# Designing a nanobody against a PsbP domain protein

The target is a PsbP C-terminal domain-containing protein from Chitinophagaceae, and the sequence used may represent just one domain of it. The site of interest is a stretch of β-sheet bordered by loops and a helix, with a mixture of nonpolar and charged side chains.

Target sequence: MKSFLFPFLLLLCSFQDPGYSSYCNNRFSFCIEYPTGFNKQQKPDNDDGMIFLSADKKTEVRAFGSLATEPFNELSQELEMAIDNKNVTYKTVKKDWFIISGTDKNGNIFYRKTVKKKINYMGTGETEVFQTLMITYPTSQKDVYSSFCSTIAKSL

Starting nanobody (VHH): QVQLQESGGGLVQPGGSLRLSCAASGFTVSDYNMGWFRQAPGKEREFVAASTWSGRYTNYADSVKGRFTISTDNAKNTVYLQMNSLNSGDTAVYYCAARLEFFRLDFGEDSVDYWGQGTQVTVSS

Residues are numbered sequentially along each chain, without an antibody numbering scheme. All structures and outcomes here are computed, and none has been tested by experiment. Each step makes substitutions in the best design so far and is compared with it.

## Across the three CDRs

The starting nanobody has no reliably placed pose, so its residues have no assignable target contacts. Step 1 makes T28->K and S30->N in CDR1 and R104->V in CDR3. The variant ranks worse. Its placement is also uncertain, leaving no contacts to explain why.

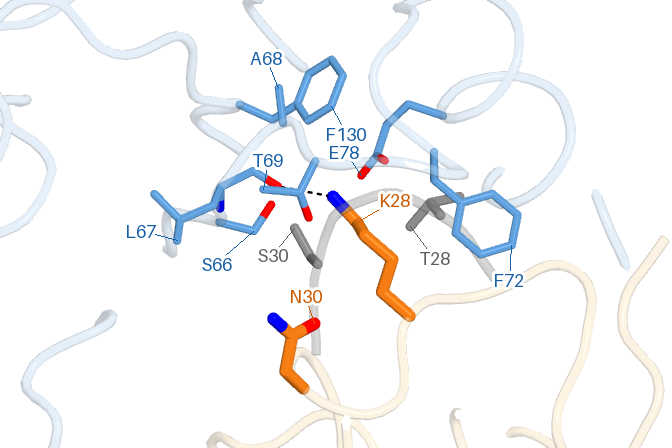
T28->K and S30->N near target L67, F72 and E78, with the old binder overlaid on the new pose; old side chains are gray, new ones orange and target residues blue. Each close-up shows one of several predicted models, with close polar atoms joined by dashes; the text counts only contacts that most of the models share.

Step 2 stays in CDR1 of the starting design, with T28->N and D31->Q, which removes a negative charge. Predicted affinity falls, and the two amides bring no dependable pose.

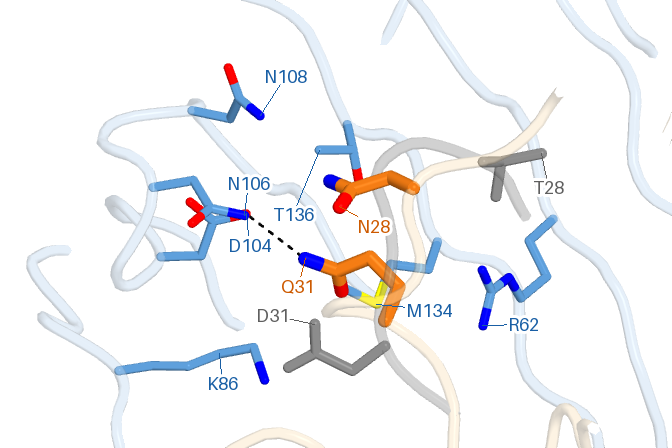
T28->N and D31->Q with target R62, K86 and N106.

Step 3 reshapes two hydrophobic CDR3 residues through L100->F and F102->I. The pair is computed to be unfavorable. With the binding mode unresolved, we cannot say which shape fits poorly.

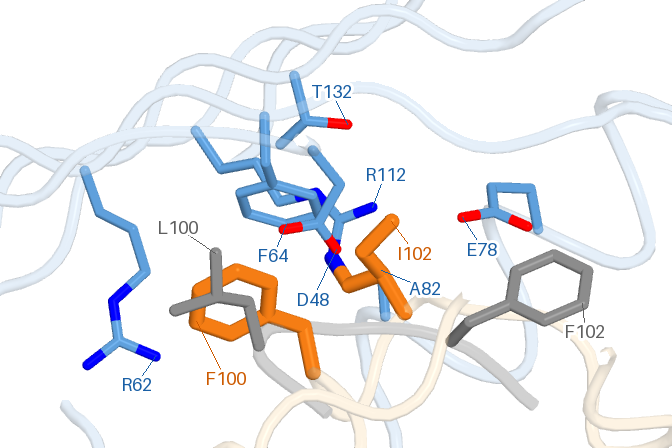
L100->F and F102->I with target R62, F64 and A82.

In step 4, V29->L lengthens a CDR1 side chain while Y57->G removes a CDR2 ring. This design underperforms in silico, again without a trustworthy pose to interpret.

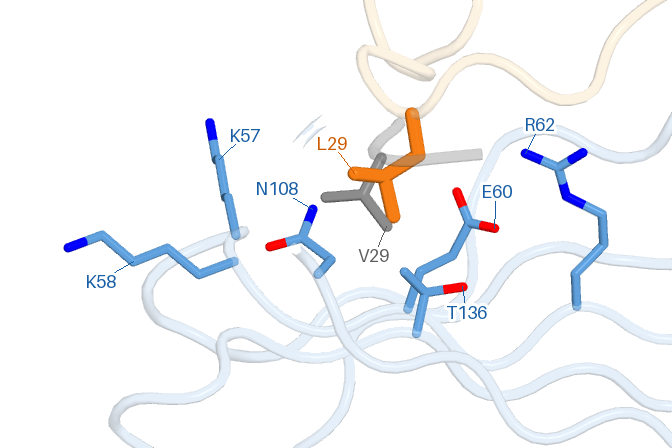
V29->L with target K58, E60 and T136.

Step 5 touches all three loops with S30->E, T52->E and F102->W, adding acids and a larger ring. Together they are predicted to impair binding. The placement remains unsettled, and the starting design is retained.

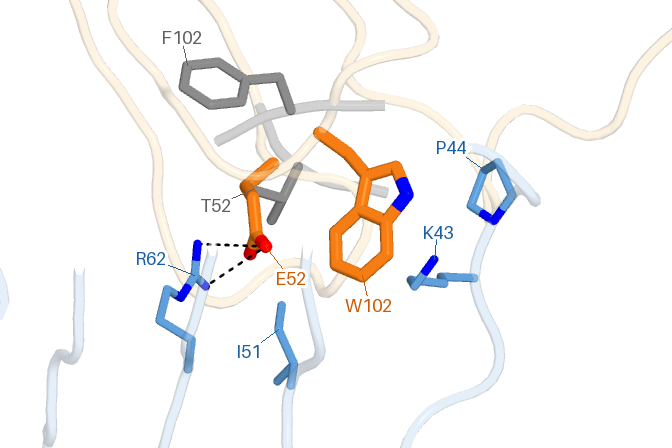
F102->W and T52->E with target P44, I51 and R62, the old binder overlaid on the new pose.

## The end of CDR3

Step 6 makes a single substitution, D113->S, at a position with no established partner. Predicted affinity rises sharply, and this becomes the best design so far. A credible pose appears, in which binder S113 forms a backbone-to-backbone hydrogen bond with target D45 and also hydrogen bonds to target D48. An aspartate would probably be repelled by this acidic loop, whereas serine is small, neutral and able to donate a hydrogen bond.

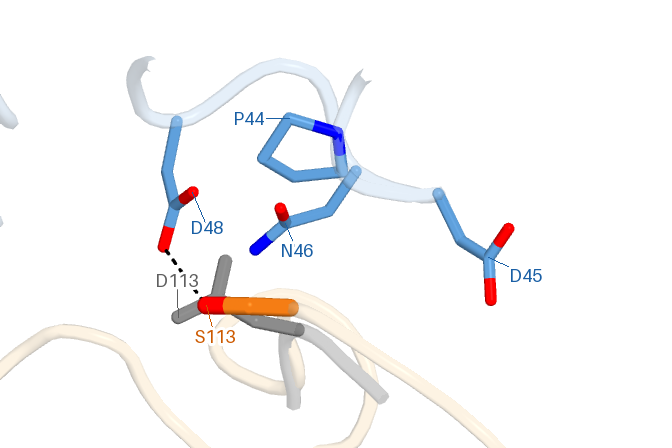
D113->S with target P44, D45, N46 and D48.

Step 7 combines Y57->L, V112->A and S113->R. Beforehand, binder Y57 rests against target D84, the binder's V112 backbone hydrogen bonds to target N46, and S113 holds the acidic loop. The variant ranks far worse. It loses its defined pose; arginine may be too large here despite its complementary charge, although the other substitutions could also be responsible.

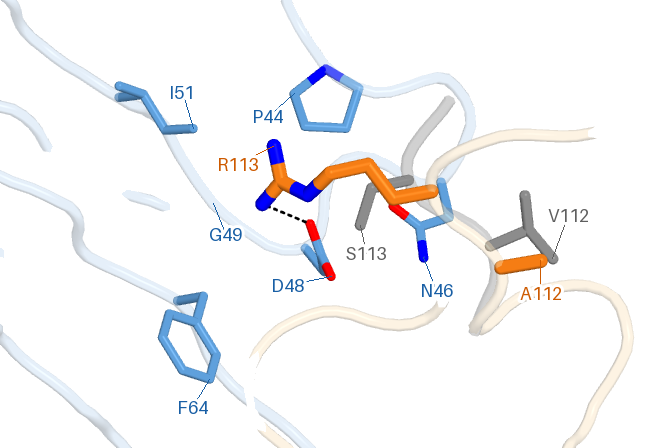
S113->R and V112->A with target P44, N46 and D48.

## CDR2 and the neighboring loops

Step 8 pairs S54->L in CDR2 with R104->K in CDR3. Binder S54 only grazes target N85, while binder R104 hydrogen bonds to target T69 and the L67 backbone and lies against F72. The pair is predicted to improve binding and is carried forward.

In a shifted pose, binder K104 packs against target F72 and M81 and forms a salt bridge with E78. Binder L54 has no stable partner. Binder W53 gains target E80 and M81, while binder V29 leaves target K58, E60 and T136. Lysine plausibly suits the helix by offering both a nonpolar stem and a positive tip, but neither substitution is tested alone.

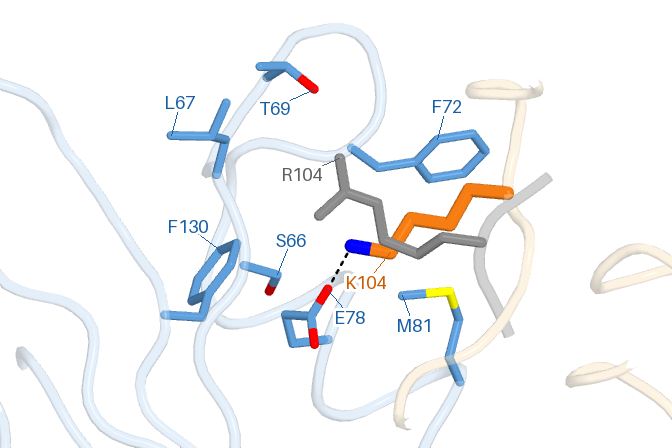
R104->K with target L67, T69, F72, E78 and M81.

Step 9 tries V29->L and Y57->F, at two positions that now lack persistent target contacts. Predicted affinity falls steeply. Binder L29 brushes target E60 and binder F57 meets target M81, but the pose moves, separating binder F27 from target I51 and binder Q1 from target Q41. The new contacts apparently do not compensate for the rearrangement.

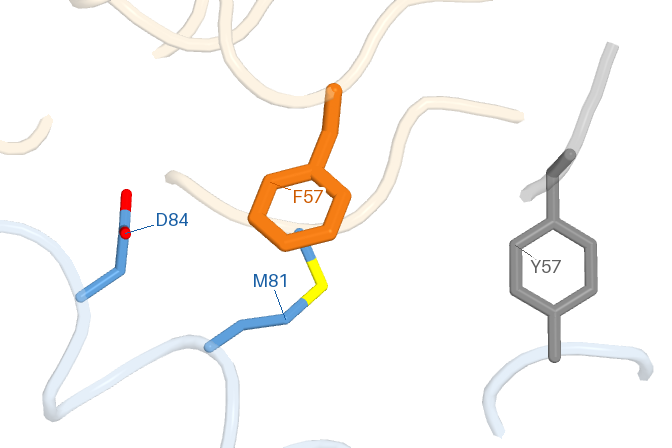
Y57->F with target M81 and D84, the old binder overlaid on the new pose.

Step 10 combines V29->L with L54->T, again replacing residues without stable partners. The result is computed to be strongly unfavorable. Binder L29 packs against target K58, T59 and T136, and binder T54 against target N85. The nanobody shifts, however, and its F27 and W53 lose target I51 and E80, respectively. More contact at the substituted positions need not mean a better interface overall.

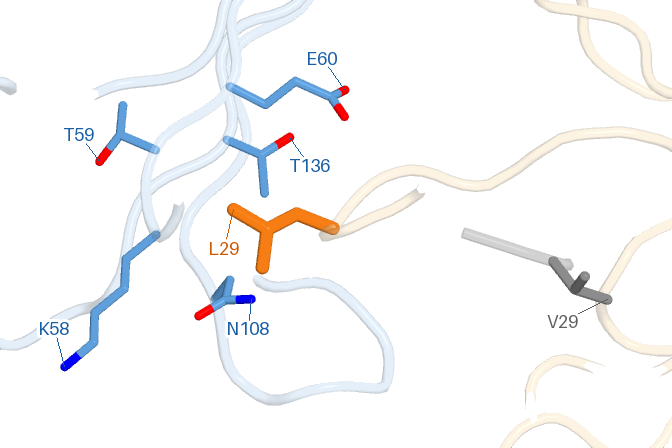
V29->L with target K58, T59 and T136, the old binder overlaid on the new pose.

Step 11 brings V29->L, L54->T and Y57->F together, none of the old residues being steadily engaged. This variant underperforms in silico by a wide margin. Binder T54 hydrogen bonds to target D84 and touches N85, binder F57 lies on target M81 and D84, and L29 finds no lasting partner. Binder Q1 and F27 lose their contacts as in step 9, suggesting that CDR2 engages the helix at a cost elsewhere.

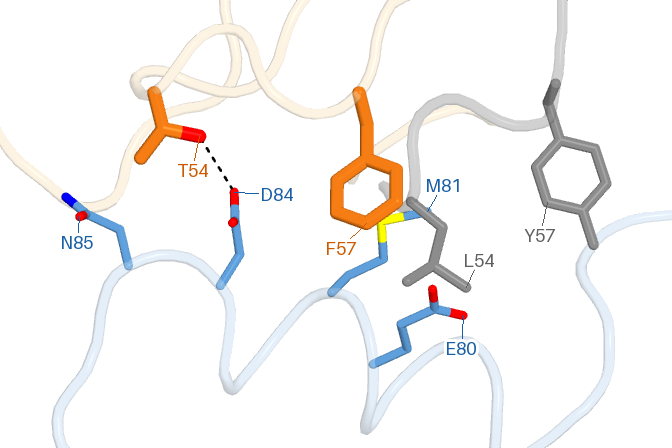
L54->T and Y57->F with target M81, D84 and N85, the old binder overlaid on the new pose.

Step 12 makes G26->D, V29->L and Y57->F. Of the old residues, only G26 reaches the target, lightly touching Q41, I51 and L53. The design ranks much worse. Binder D26 and L29 hold no consistent contacts, while binder F57 settles on target E80 and M81 in a shifted pose. Since the other two substitutions fare similarly in step 9, the aspartate cannot be singled out.

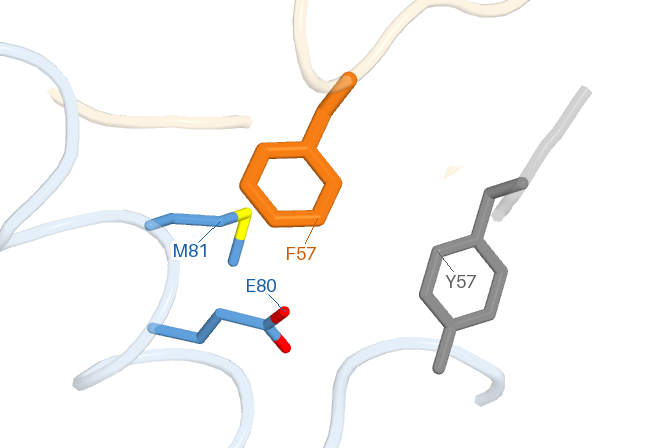
Y57->F with target E80 and M81, the old binder overlaid on the new pose.

Step 13 isolates Y57->F, removing the hydroxyl from a tyrosine with no regular partner. Predicted affinity falls. Phenylalanine makes no stable contact either. Elsewhere, binder F103 replaces F102 against target M81, and the salt bridge between binder D31 and target K105 disappears. The effect seems indirect, and local contacts do not explain it.

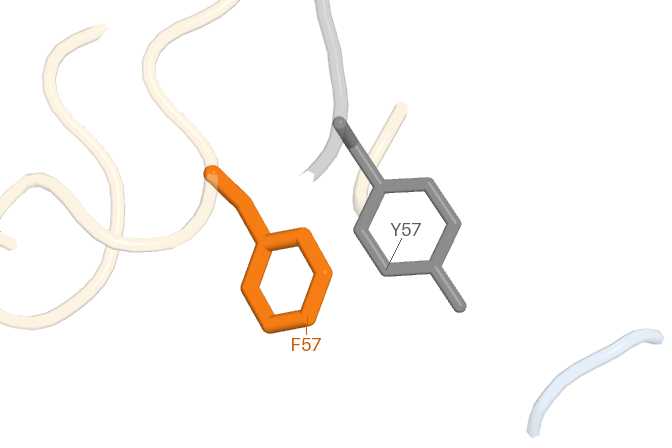
Y57->F, the old binder overlaid on the new pose, with no target residue near enough to draw.

Step 14 tests V29->L alone, where the valine has no lasting target contact. The substitution is computed to be unfavorable. Leucine reaches target K58, T59 and T136, but the pose shifts and binder W53 leaves target E80 and M81. The longer side chain may disturb how CDR1 sits, which would fit the lower ranking of every variant carrying it.

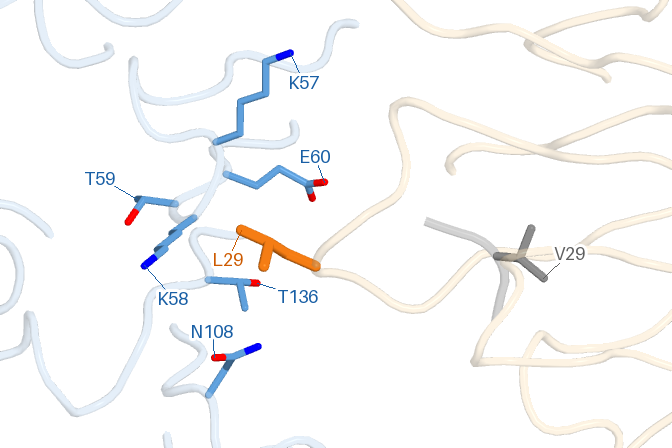
V29->L with target K58, T59, E60 and T136, the old binder overlaid on the new pose.

## CDR3 and the acidic loop

Step 15 makes S113->G, removing the side chain of the residue that hydrogen bonds to target D45 and D48. This is predicted to impair binding severely. No reliable pose survives. Glycine is small and uncharged, so avoiding repulsion appears insufficient: the serine hydroxyl, or its less flexible backbone, probably matters too.

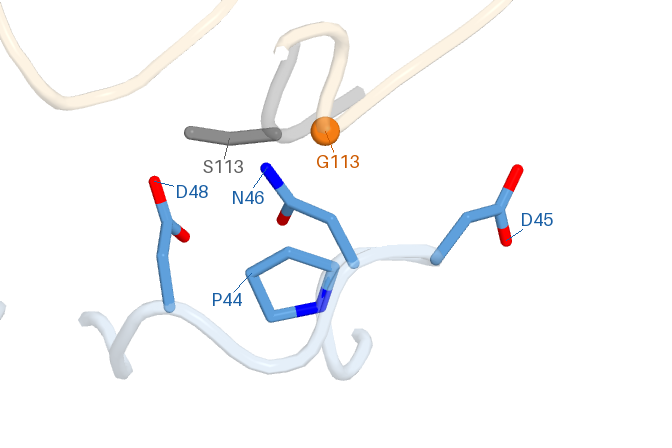
S113->G with target D45, N46 and D48.

Step 16 combines Y57->L, D110->Q and S113->Y. Binder Y57 has no fixed partner, the binder's D110 backbone hydrogen bonds to target N46, and S113 engages target D45 and D48. Predicted affinity drops greatly. The placement becomes uncertain again. Tyrosine carries its hydroxyl on a bulky ring that may not fit here, though this step cannot separate the three substitutions.

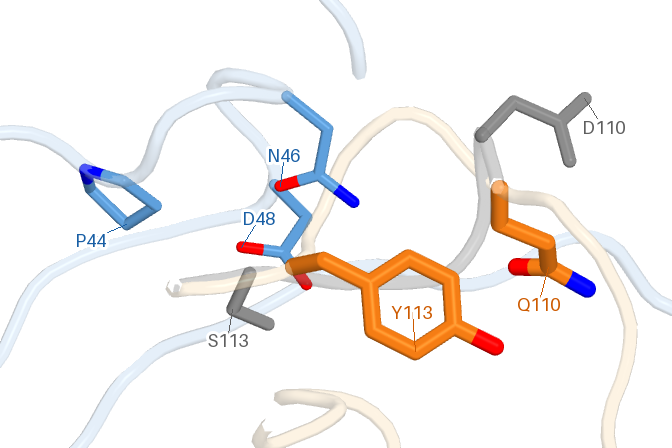
S113->Y and D110->Q with target P44, N46 and D48.

## The edges of the interface

Step 17 makes L54->T alone, replacing a leucine that has no stable hold on the target. The variant ranks worse. Threonine packs against target N85 and binder V29 regains target K58, E60 and T136, while binder W53 and F102 lose target M81. Weaker packing on the helix is a possible reason, though the contacts do not settle it.

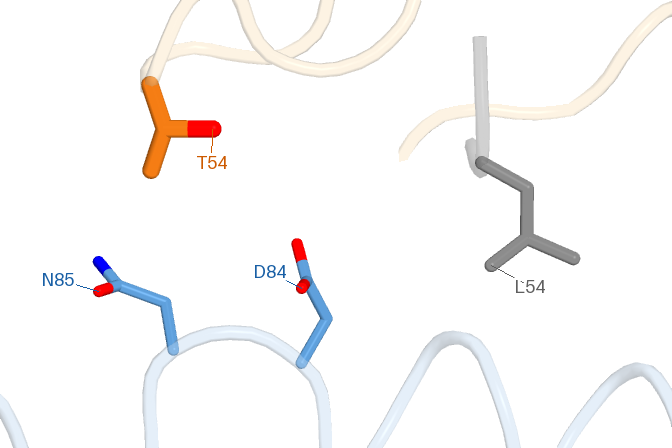
L54->T with target D84 and N85, the old binder overlaid on the new pose.

Step 18 makes G26->D, N33->T and E109->V. Binder G26 skims target Q41, I51 and L53, binder N33 grazes target R62, and E109 has no consistent partner. The combination outperforms the best design so far in silico and is kept.

None of the new residues contacts the target steadily. The pose shifts, returning binder V29 to target K58, E60 and T136, while binder F27 and W53 lose their packing. Similar losses accompany lower-ranked variants, so they alone cannot decide the outcome. The benefit may come through loop shape, and no single substitution can be credited.

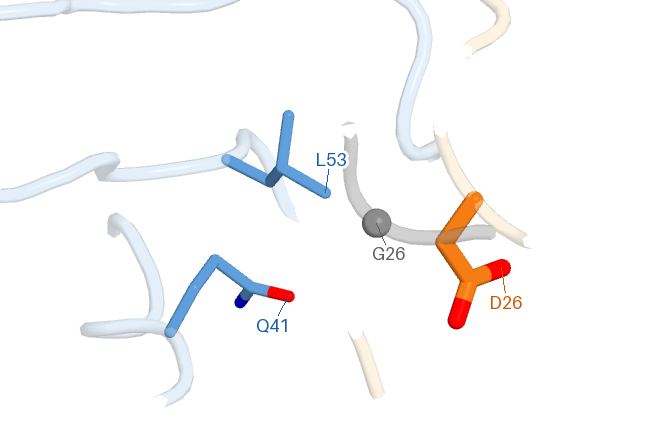
G26->D with target Q41 and L53.

## The whole interface

The best design overall carries G26->D, N33->T, S54->L, R104->K, E109->V and D113->S. It ranks far better than the start, and its interface is predicted with confidence.

Final nanobody: QVQLQESGGGLVQPGGSLRLSCAASDFTVSDYTMGWFRQAPGKEREFVAASTWLGRYTNYADSVKGRFTISTDNAKNTVYLQMNSLNSGDTAVYYCAARLEFFKLDFGVDSVSYWGQGTQVTVSS

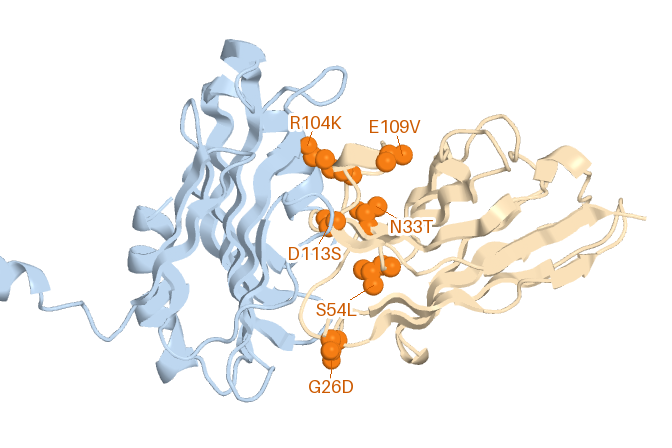
The final complex, with the target pale blue, the binder pale orange and side chains that differ from the start as orange spheres.

The predictions most clearly favor a small, neutral hydrogen-bonding residue at binder position 113, where serine meets target D45 and D48. Around it, the backbones of binder D110, V112 and W115 hydrogen bond to the same target loop.

Over the sheet and helix, the modelled interface relies on hydrophobic side chains. Binder L100 covers target I51, R62 and F64, binder F102 meets target A82 and M134, and binder F103 meets target M81 and A82. Charge pairs flank them: binder K104 with target E78, binder E101 with target R112 (though it also lies near the like-charged E78), and binder R56 with target D84. In CDR1, V29 and S30 engage target E60 and T136, and Y32 packs against target I51 and R62.

The predictions favor keeping valine at binder position 29, leucine at 54 and tyrosine at 57, which finally hydrogen bonds to target D84. They disfavor leucine at 29, threonine at 54, phenylalanine at 57, and aspartate or glycine at 113, with more tentative evidence against bulky side chains at that position.